# Nanobody design against a bacterial DUF3368 domain-containing protein

Target sequence: MPDAWIINASPLILFARINRLDLFGQLAPNIHIPATVLEEVSSGAAKDSSAHRAIAWAKAYQCPNIPVPPSVERWDLGPGETQVIARCLAGNFWAVLDDRMARRCISAHNLNMIGSLGVILRAKDRGLIDTAKPWVYKLREAGMYVSEELIQQALAALGEGP

Starting nanobody (VHH) sequence: QVQLQESGGGLVQAGGSLRLSCAASGSTLSTYLVDWDRQAPGKQRELVATILIRGATYYADSVKGRFTISRDNAKNTVYLQMNSLKPEDTAVYYCNALRRVGRGKYDEYWGQGTQVTVSS

Modelled complex:
């Protein structure tokens, strides 16, 4: 069991768009959101009303940025992703993020993570939602980049096949 | 288009060594992050080793001290030196090349895989 989830901008925005930010609090033991991540969400707020909802929700979980180890800096990731991963190295935390390069960095550091799709699957597994399928497709409509093949594999693993 | 071809797999006794090669055609690997992943029967694919563009390396805990990833840009090839092999290292080994080409956009290529079998 991790001590906390450290949440990046993409999952915050996506779950704000589908009005299910509540799932983070129901699944995670604690939540931390680096200041840089909030800055990134804020920079998009003028063009996305969901960003305002994400910011309002996330303020209670904001944490200060920390020094970034060279082993993470070398990956040249986005600033928010870098802060998420740096915190995960400093404790027993899970990264909540979607970016493909960030996922490889997490794996290369032997850290744990969960992506936006995974949050929905875990919510179903924990009985917080009745079915995963409609929420997975809402996430894709909200901008989650995911193939139909991956969706079908994930749903089949939960017994939500055709 | 980049094509990746793994080679160097085979059957080896426990304690032995193998060297895998990932040779690229169609583009240079020098601009890509390159991984070796492996997949044993009935298990999920897992990261084994990573080499960044500038040469920094990372390893899964299960292989640290036994495996070494290296890059030879002149030969457009990435290697995985596997020493002190164990039966649990038995898997198909895949090469992956990943490069960021835009905001949230990536070029990613996988090889076909090479079988490594470690007998006790």
């Amino acid at each position: 069991m991790p001590d906390a989830w450290i949440i990046n901008a993409s999952p915050l925005i996506l779950f704000a768009r589908i009005n299910r930010l509540d799932l983070f609090g129901q699944l995670a033991p604690n939540i931390h959101i680096p200041a840089t991540v909030l800055e990134e969400v804020s920079s998009g707020a003028a063009k996305d009303s969901s960003a305002h909802r994400a910011i309002a929700w996330a303020k209670a979980y904001q944490c200060p940025n920390i020094p970034v180890p060279p082993s993470v800096e070398r990956w040249d990731l986005g600033p928010g992703e870098t802060q998420v991963i740096a915190r995960c190295l400093a404790g027993n935390f899970w990264a909540v993020l979607d970016d493909r390069m960030a996922r490889r960095c997490i794996s290369a550091h032997n850290l744990n993570m969960i992506g936006s799709l995974g949050v929905i699957l875990r919510a179903k597994d924990r009985g917080l939602i009745d079915t995963a399928k409609p929420w997975v497709y809402k996430l894709r409509e909200a901008g989650m980049y995911v193939s139909e093949e991956l969706i079908q594999q994930a749903l089949a693993a939960l017994g939500e096949g055709p | 288009q980049v094509q990746l071809q793994e080679s160097g797999g085979g059957l080896v006794q426990a304690g032995g060594s193998l060297r895998l090669s990932c040779a690229a055609s169609g583009s240079t690997l020098s601009t890509y992050l390159v991984d070796w992943d492996r997949q044993a029967p009935g298990k999920q694919r897992e990261l084994v080793a990573t080499i960044l563009i500038r040469g920094a390396t990372y390893y899964a805990d299960s292989v640290k001290g036994r495996f070494t990833i290296s890059r030879d840009n002149a030969k457009n090839t990435v290697y995985l030196q596997m020493n002190s092999l164990k039966p649990e290292d038995t898997a198909v080994y895949y090469c992956n090349a990943l490069r960021r080409v835009g905001r949230g956009k990536y070029d990613e290529y996988w090889g076909q895989g090479t079988q490594v079998t470690v007998s006790s």

The site on the DUF3368 protein was mostly helical. Its helices supplied S71, R74, W75, R100, M101, R104, S107, A108 and H109, and its loops added D76, D99 and N110. Residues are numbered sequentially along each chain, without an antibody numbering scheme. All structures and outcomes described here reflect how a structure prediction model saw the interface, and none was measured in a laboratory.

Each design was made from the incumbent, meaning the best design so far, beginning with the starting nanobody. Substitutions always refer to the binder.

Design 1. T28S, in CDR1, left the prediction essentially unchanged. Neither threonine nor serine, which lacks its methyl group, held a consistent contact with the target. Elsewhere, binder N96 gained a hydrogen bond to target R104 without evident benefit, and the starting design remained the incumbent.

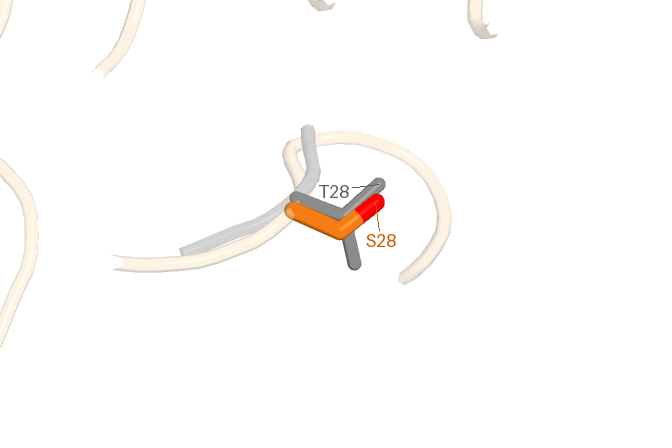
T28S, with no target residue near enough to draw; close-ups show the old side chain in gray, the new one in orange and any target residues in blue. Here and below, any dashes link polar atoms that lie close in one sampled model; the description keeps to bonds found in a majority of the models.

Design 2. L52Y and Y58F in CDR2, with L98I in CDR3, came out far behind in the prediction. In the incumbent, binder L52 lay against target R74 and W75, and binder L98 against target R100 and M101. Binder Y58 nestled against target W75, A108 and H109 while hydrogen bonding to W75 and the S71 backbone. The variant could not be placed reliably. Extra bulk at 52, the missing hydroxyl at 58 or altered branching at 98 might each have spoiled the fit.

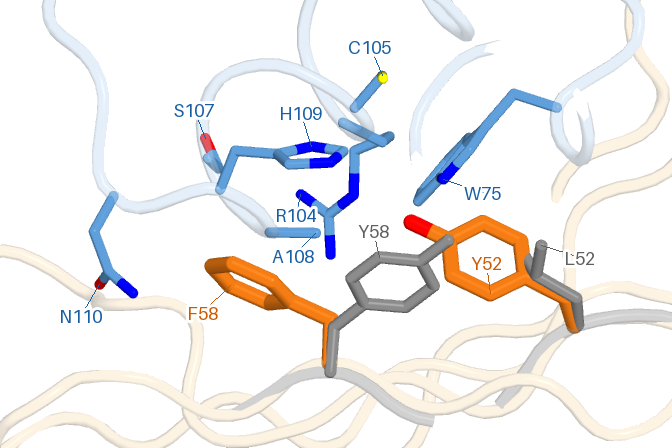
Y58F and L52Y, overlaid on the incumbent's pose, with target W75, R104, A108, H109 and their neighbours.

Design 3. R54W, in CDR2, underperformed in silico. Neither side chain engaged the target steadily, and target R104 actually gained a hydrogen bond from binder N96 and a salt bridge from binder E108. The contacts did not explain the decline.

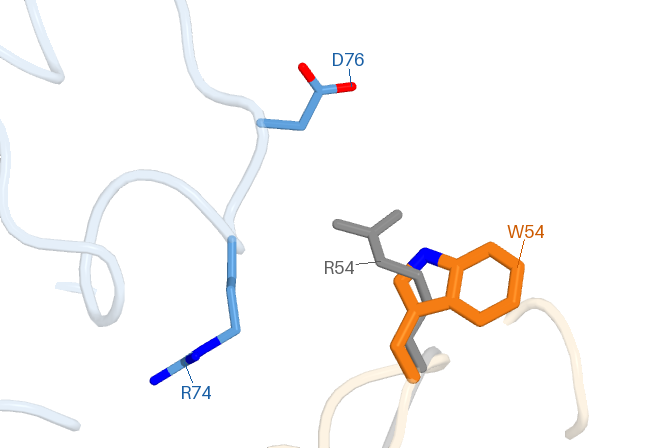
R54W near target R74 and D76.

Design 4. With R54K and Y58I in CDR2 and Y106V in CDR3, the modelled interface deteriorated sharply. Binder R54 had no regular partner, but Y58 had occupied the patch around target W75, and Y106 had rested on target D99, R100 and M101, with a hydrogen bond to D99. No dependable binding geometry emerged. Replacing both tyrosines with smaller aliphatic residues plausibly cost packing and hydrogen bonds, although the effects could not be separated.

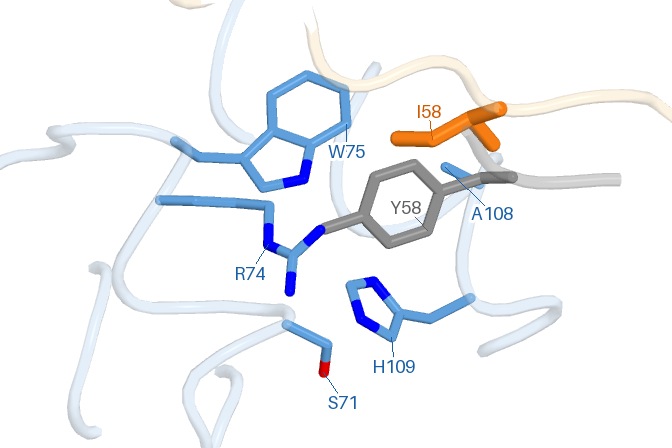
Y58I with target S71, R74, W75, A108 and H109.

Design 5. T28S in CDR1, combined with R99K and G102R in CDR3, came out ahead in the prediction. None of these positions made a lasting target contact before or after, so the contacts offered no explanation. T28S had been neutral alone, which suggested a role for the CDR3 changes or for the combination. All three substitutions were carried forward in the new incumbent.

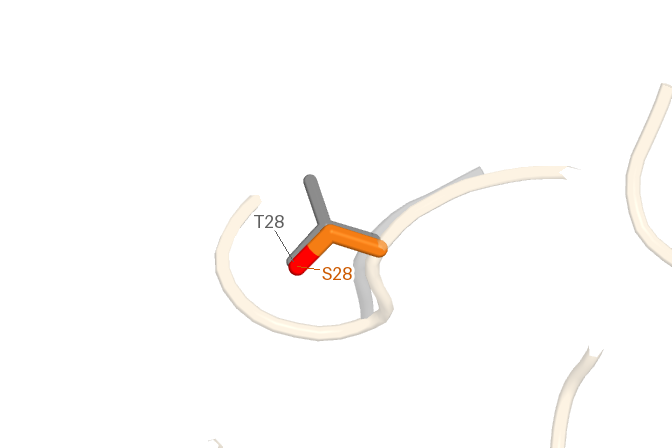
T28S, with no target residue within drawing distance.

Design 6. The design carrying T31D in CDR1, I53R in CDR2 and N96H in CDR3 was expected to be a stronger binder. Binder I53 had made no stable contact, whereas R53 formed a salt bridge with target D76. Binder N96 had only grazed target R104, while the larger histidine ring packed against it. Position 31 stayed out of the interface. Either new interaction could have helped, but neither was tested alone. This design became the incumbent.

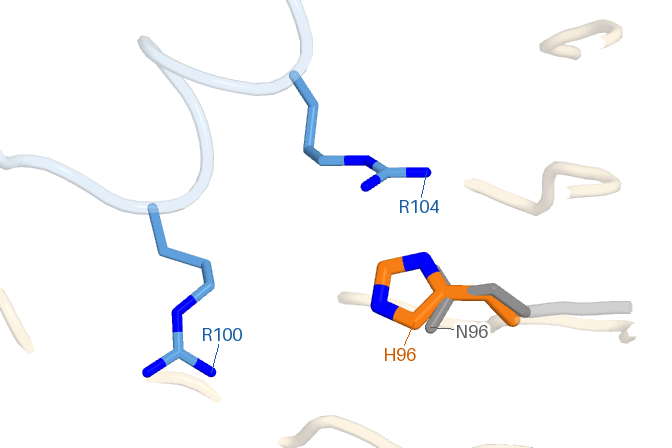
N96H beside target R100 and R104.

Design 7. L98E, R100G and E108S, all in CDR3, were expected to reduce affinity greatly. Binder L98 had packed against target R100 and M101, and binder E108 had formed a salt bridge with that same arginine. The binder's own R100 had hydrogen bonded to the backbone of target D76. The variant's placement was too uncertain to read new contacts. Possible causes included a charge at a hydrophobic contact, the loss of polar partners and a loop loosened by glycine.

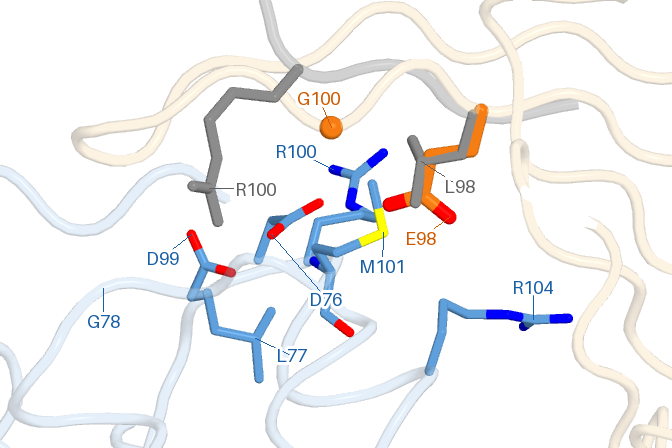
L98E and R100G, overlaid on the incumbent's pose, with target residues including D76, D99, R100 and M101.

Design 8. Y58D, in CDR2, fell far behind the incumbent in the prediction. The aspartate still hydrogen bonded to target W75 and formed a salt bridge with target R74, which also bonded to the backbone of binder T57. However, the ring's packing against target W75, A108 and H109 disappeared, along with the bond to S71. Hydrogen bonds from binder Y59 and D61 to target N110, and from binder R100 to target D76, were lost too. A new charge pair apparently could not replace the broad surface of the tyrosine.

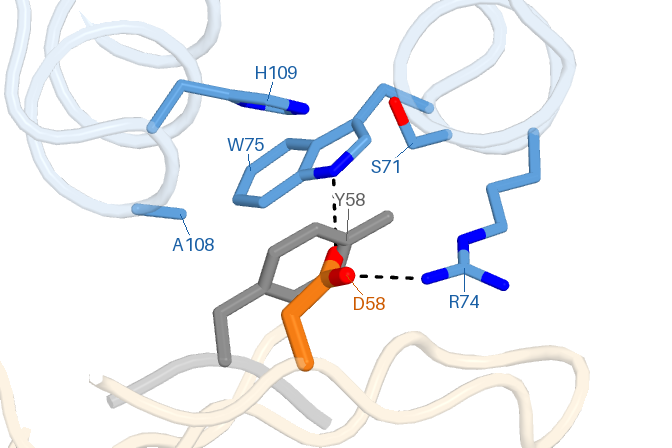
Y58D among target S71, R74, W75, A108 and H109.

Design 9. Y58S and Y59F in CDR2, with R100N in CDR3, underperformed badly in silico. Binder S58 merely brushed target W75 and A108, and binder F59 and D61 made no hydrogen bonds to target N110. Binder position 100 exchanged its bond to target D76 for faint contact with target D99 and M101. CDR3 also lost some packing, and gains such as a salt bridge from binder R54 to target D76 did not compensate. The resemblance to design 8 made the missing ring at 58 a likely contributor.

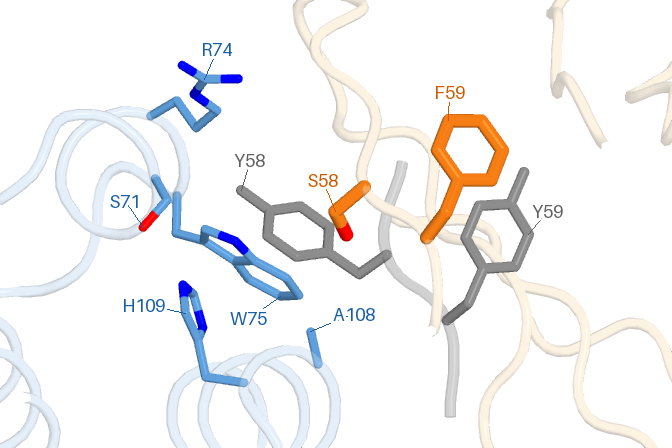
Y58S and Y59F with target S71, R74, W75, A108 and H109.

Design 10. H96N, K99R and Y106D, all in CDR3, finished about level with the incumbent in the prediction. The first two restored starting residues: binder N96 hydrogen bonded to target R104 in place of packing, and R99, like the lysine, skimmed target M101. Binder D106 gave up the tyrosine's contacts and put a negative charge near target D99. Meanwhile, binder R100 left target D76 to pair with D99 and lie against M101, and binder L98 reached target R104, perhaps offsetting the losses. The incumbent was kept.

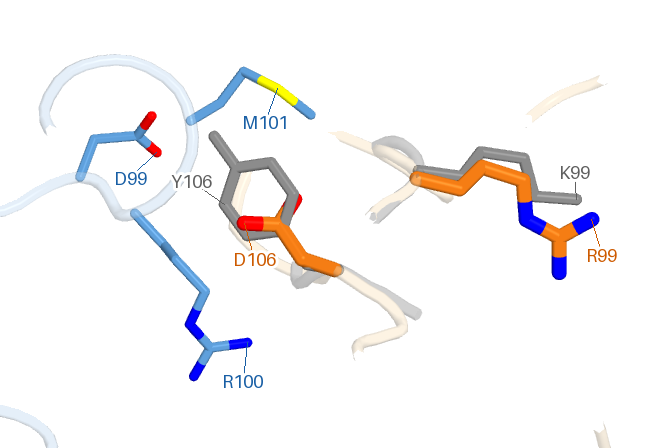
Y106D and K99R near target D99, R100 and M101.

Design 11. R103E, in CDR3, was expected to leave affinity about the same. The charge reversal replaced a salt bridge to target E40 with glancing contacts to target S10, D99 and Y145. Binder D37 lost its salt bridge to target R104 and binder L47 left target S107 and A108, while binder L33 and T50 picked up contacts with R104. These shifts seemed to balance, and the substitution was not retained.

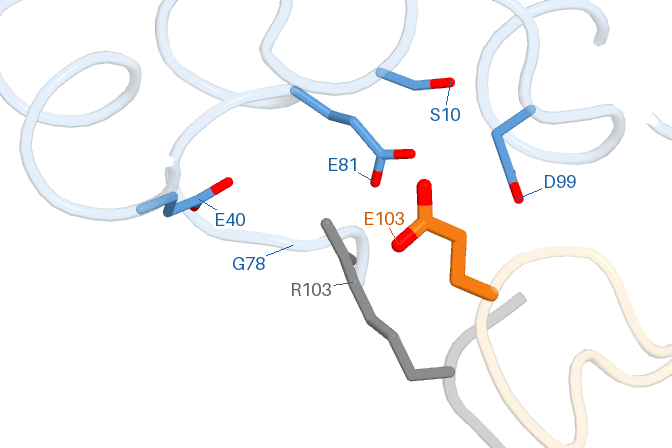
R103E with target S10, E40, G78, E81 and D99.

Design 12. Y106F, in CDR3, was expected to give a weaker binder. Phenylalanine still lay against target D99 and R100 but lost the hydrogen bond to D99 and the contact with M101. Binder R100 again moved from target D76 to D99. The hydroxyl therefore appeared useful in this setting. Design 10 had tolerated losing the whole tyrosine, but with other substitutions and additional packing that were absent here.

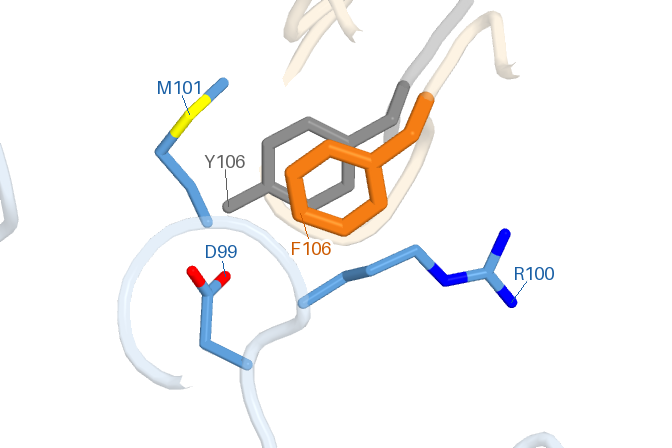
Y106F beside target D99, R100 and M101.

Design 13. D35R, in CDR1, made the modelled interface deteriorate severely. Binder D35 had formed a salt bridge with target R104, and the variant had no trustworthy placement. A long, positive side chain facing that arginine probably caused repulsion, crowding or both.

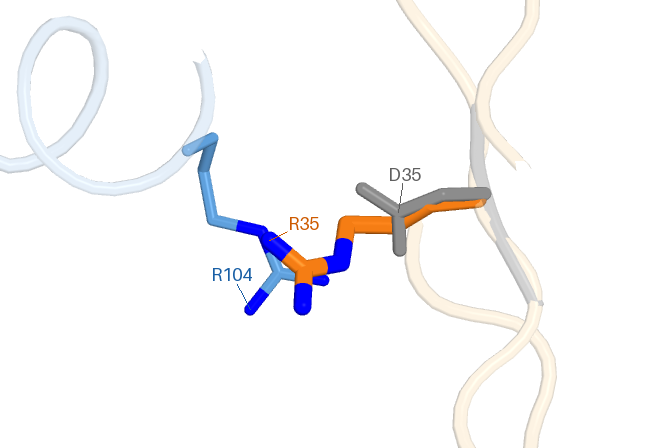
D35R, overlaid on the incumbent's pose, with target R104.

Design 14. D35G, at the same CDR1 position, outperformed the incumbent in silico. Glycine gave up the salt bridge and had no steady contact of its own. Target R104 instead gained packing from binder L33 and L47 and a hydrogen bond from H96, while still pairing with framework residue D37. Removing the side chain may have let the arginine settle among these neighbours, which would also fit the poor result with bulky D35R. The design became the incumbent.

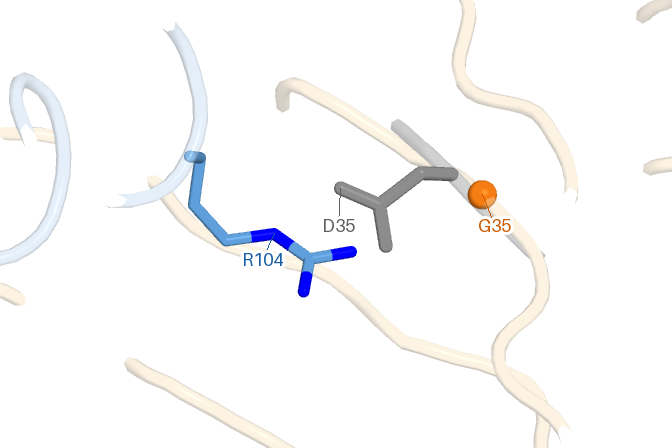
D35G beside target R104.

Design 15. Y58E, in CDR2, came out behind in the prediction. Glutamate kept packing against target W75 and A108 but lost contact with H109 and the hydrogen bonds to S71 and W75. Binder Y59 and D61 lost their bonds to target N110, although binder A56 gained contact with target R74. The longer side chain may explain why the setback was smaller than with aspartate, though the two were compared with different incumbents.

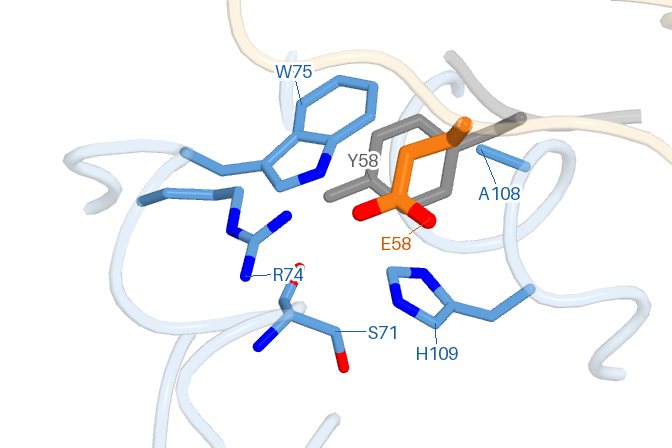
Y58E among target S71, R74, W75, A108 and H109.

Design 16. L52E and Y59T in CDR2, with E108P in CDR3, were expected to give a much weaker binder. In the incumbent, binder L52 had covered target R74 and W75, the Y59 backbone had bonded to target N110, and E108 had paired with target R100. The model found no convincing arrangement for the variant. A carboxylate beside the tryptophan, the missing salt bridge or proline's backbone constraint could each have contributed.

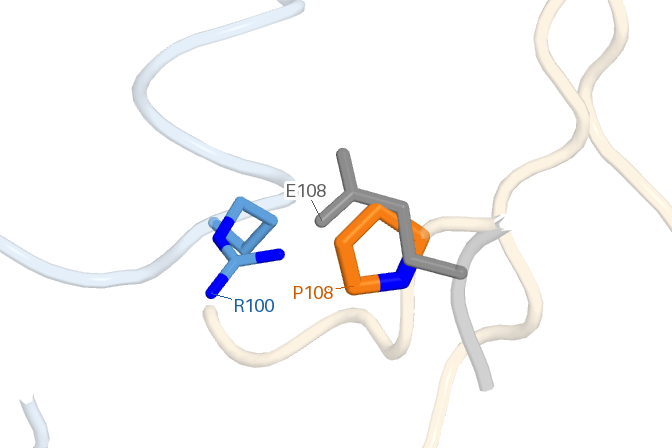
E108P, overlaid on the incumbent's pose, with target R100.

Design 14 was the best overall. It carried T28S, T31D, D35G, I53R, N96H, R99K and G102R, came out far ahead of the starting nanobody in the prediction, and had a confidently modelled interface.

Final sequence: QVQLQESGGGLVQAGGSLRLSCAASGSSLSDYLVGWDRQAPGKQRELVATILRRGATYYADSVKGRFTISRDNAKNTVYLQMNSLKPEDTAVYYCHALKRVRRGKYDEYWGQGTQVTVSS

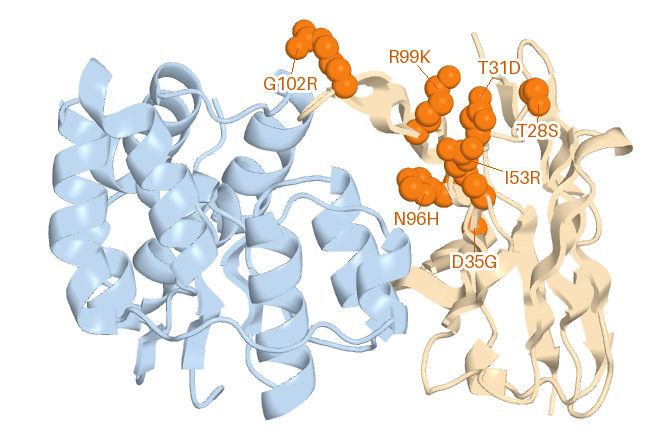
The final complex, with the target in pale blue, the binder in pale orange and the side chains that differ from the start as orange spheres.

Against this target, the predictions favored aromatic and hydrophobic cover for W75, supplied by binder L33, T50, L52 and Y58. Tyrosine at 58 offered both broad packing and hydrogen bonding, and it appeared to help hold binder Y59 and D61 against target N110. Every design that replaced it fell behind, although only the acidic replacements were tested alone.

Around target R104, the predictions favored room at binder position 35, with glycine there, an acidic partner at D37 and packing from L33, L47 and H96. At target D99, R100 and M101, the preferred design used a hydrophobic L98, an acidic E108 and a tyrosine at 106, which did better than phenylalanine. Support for binder L52, H96, L98 and E108 came only from contacts and combined substitutions, and L33, D37, L47, T50 and D61 were never varied. The predictions argued against small or acidic residues at 58, arginine at 35 and, less certainly, acidic residues in place of the leucines at 52 and 98.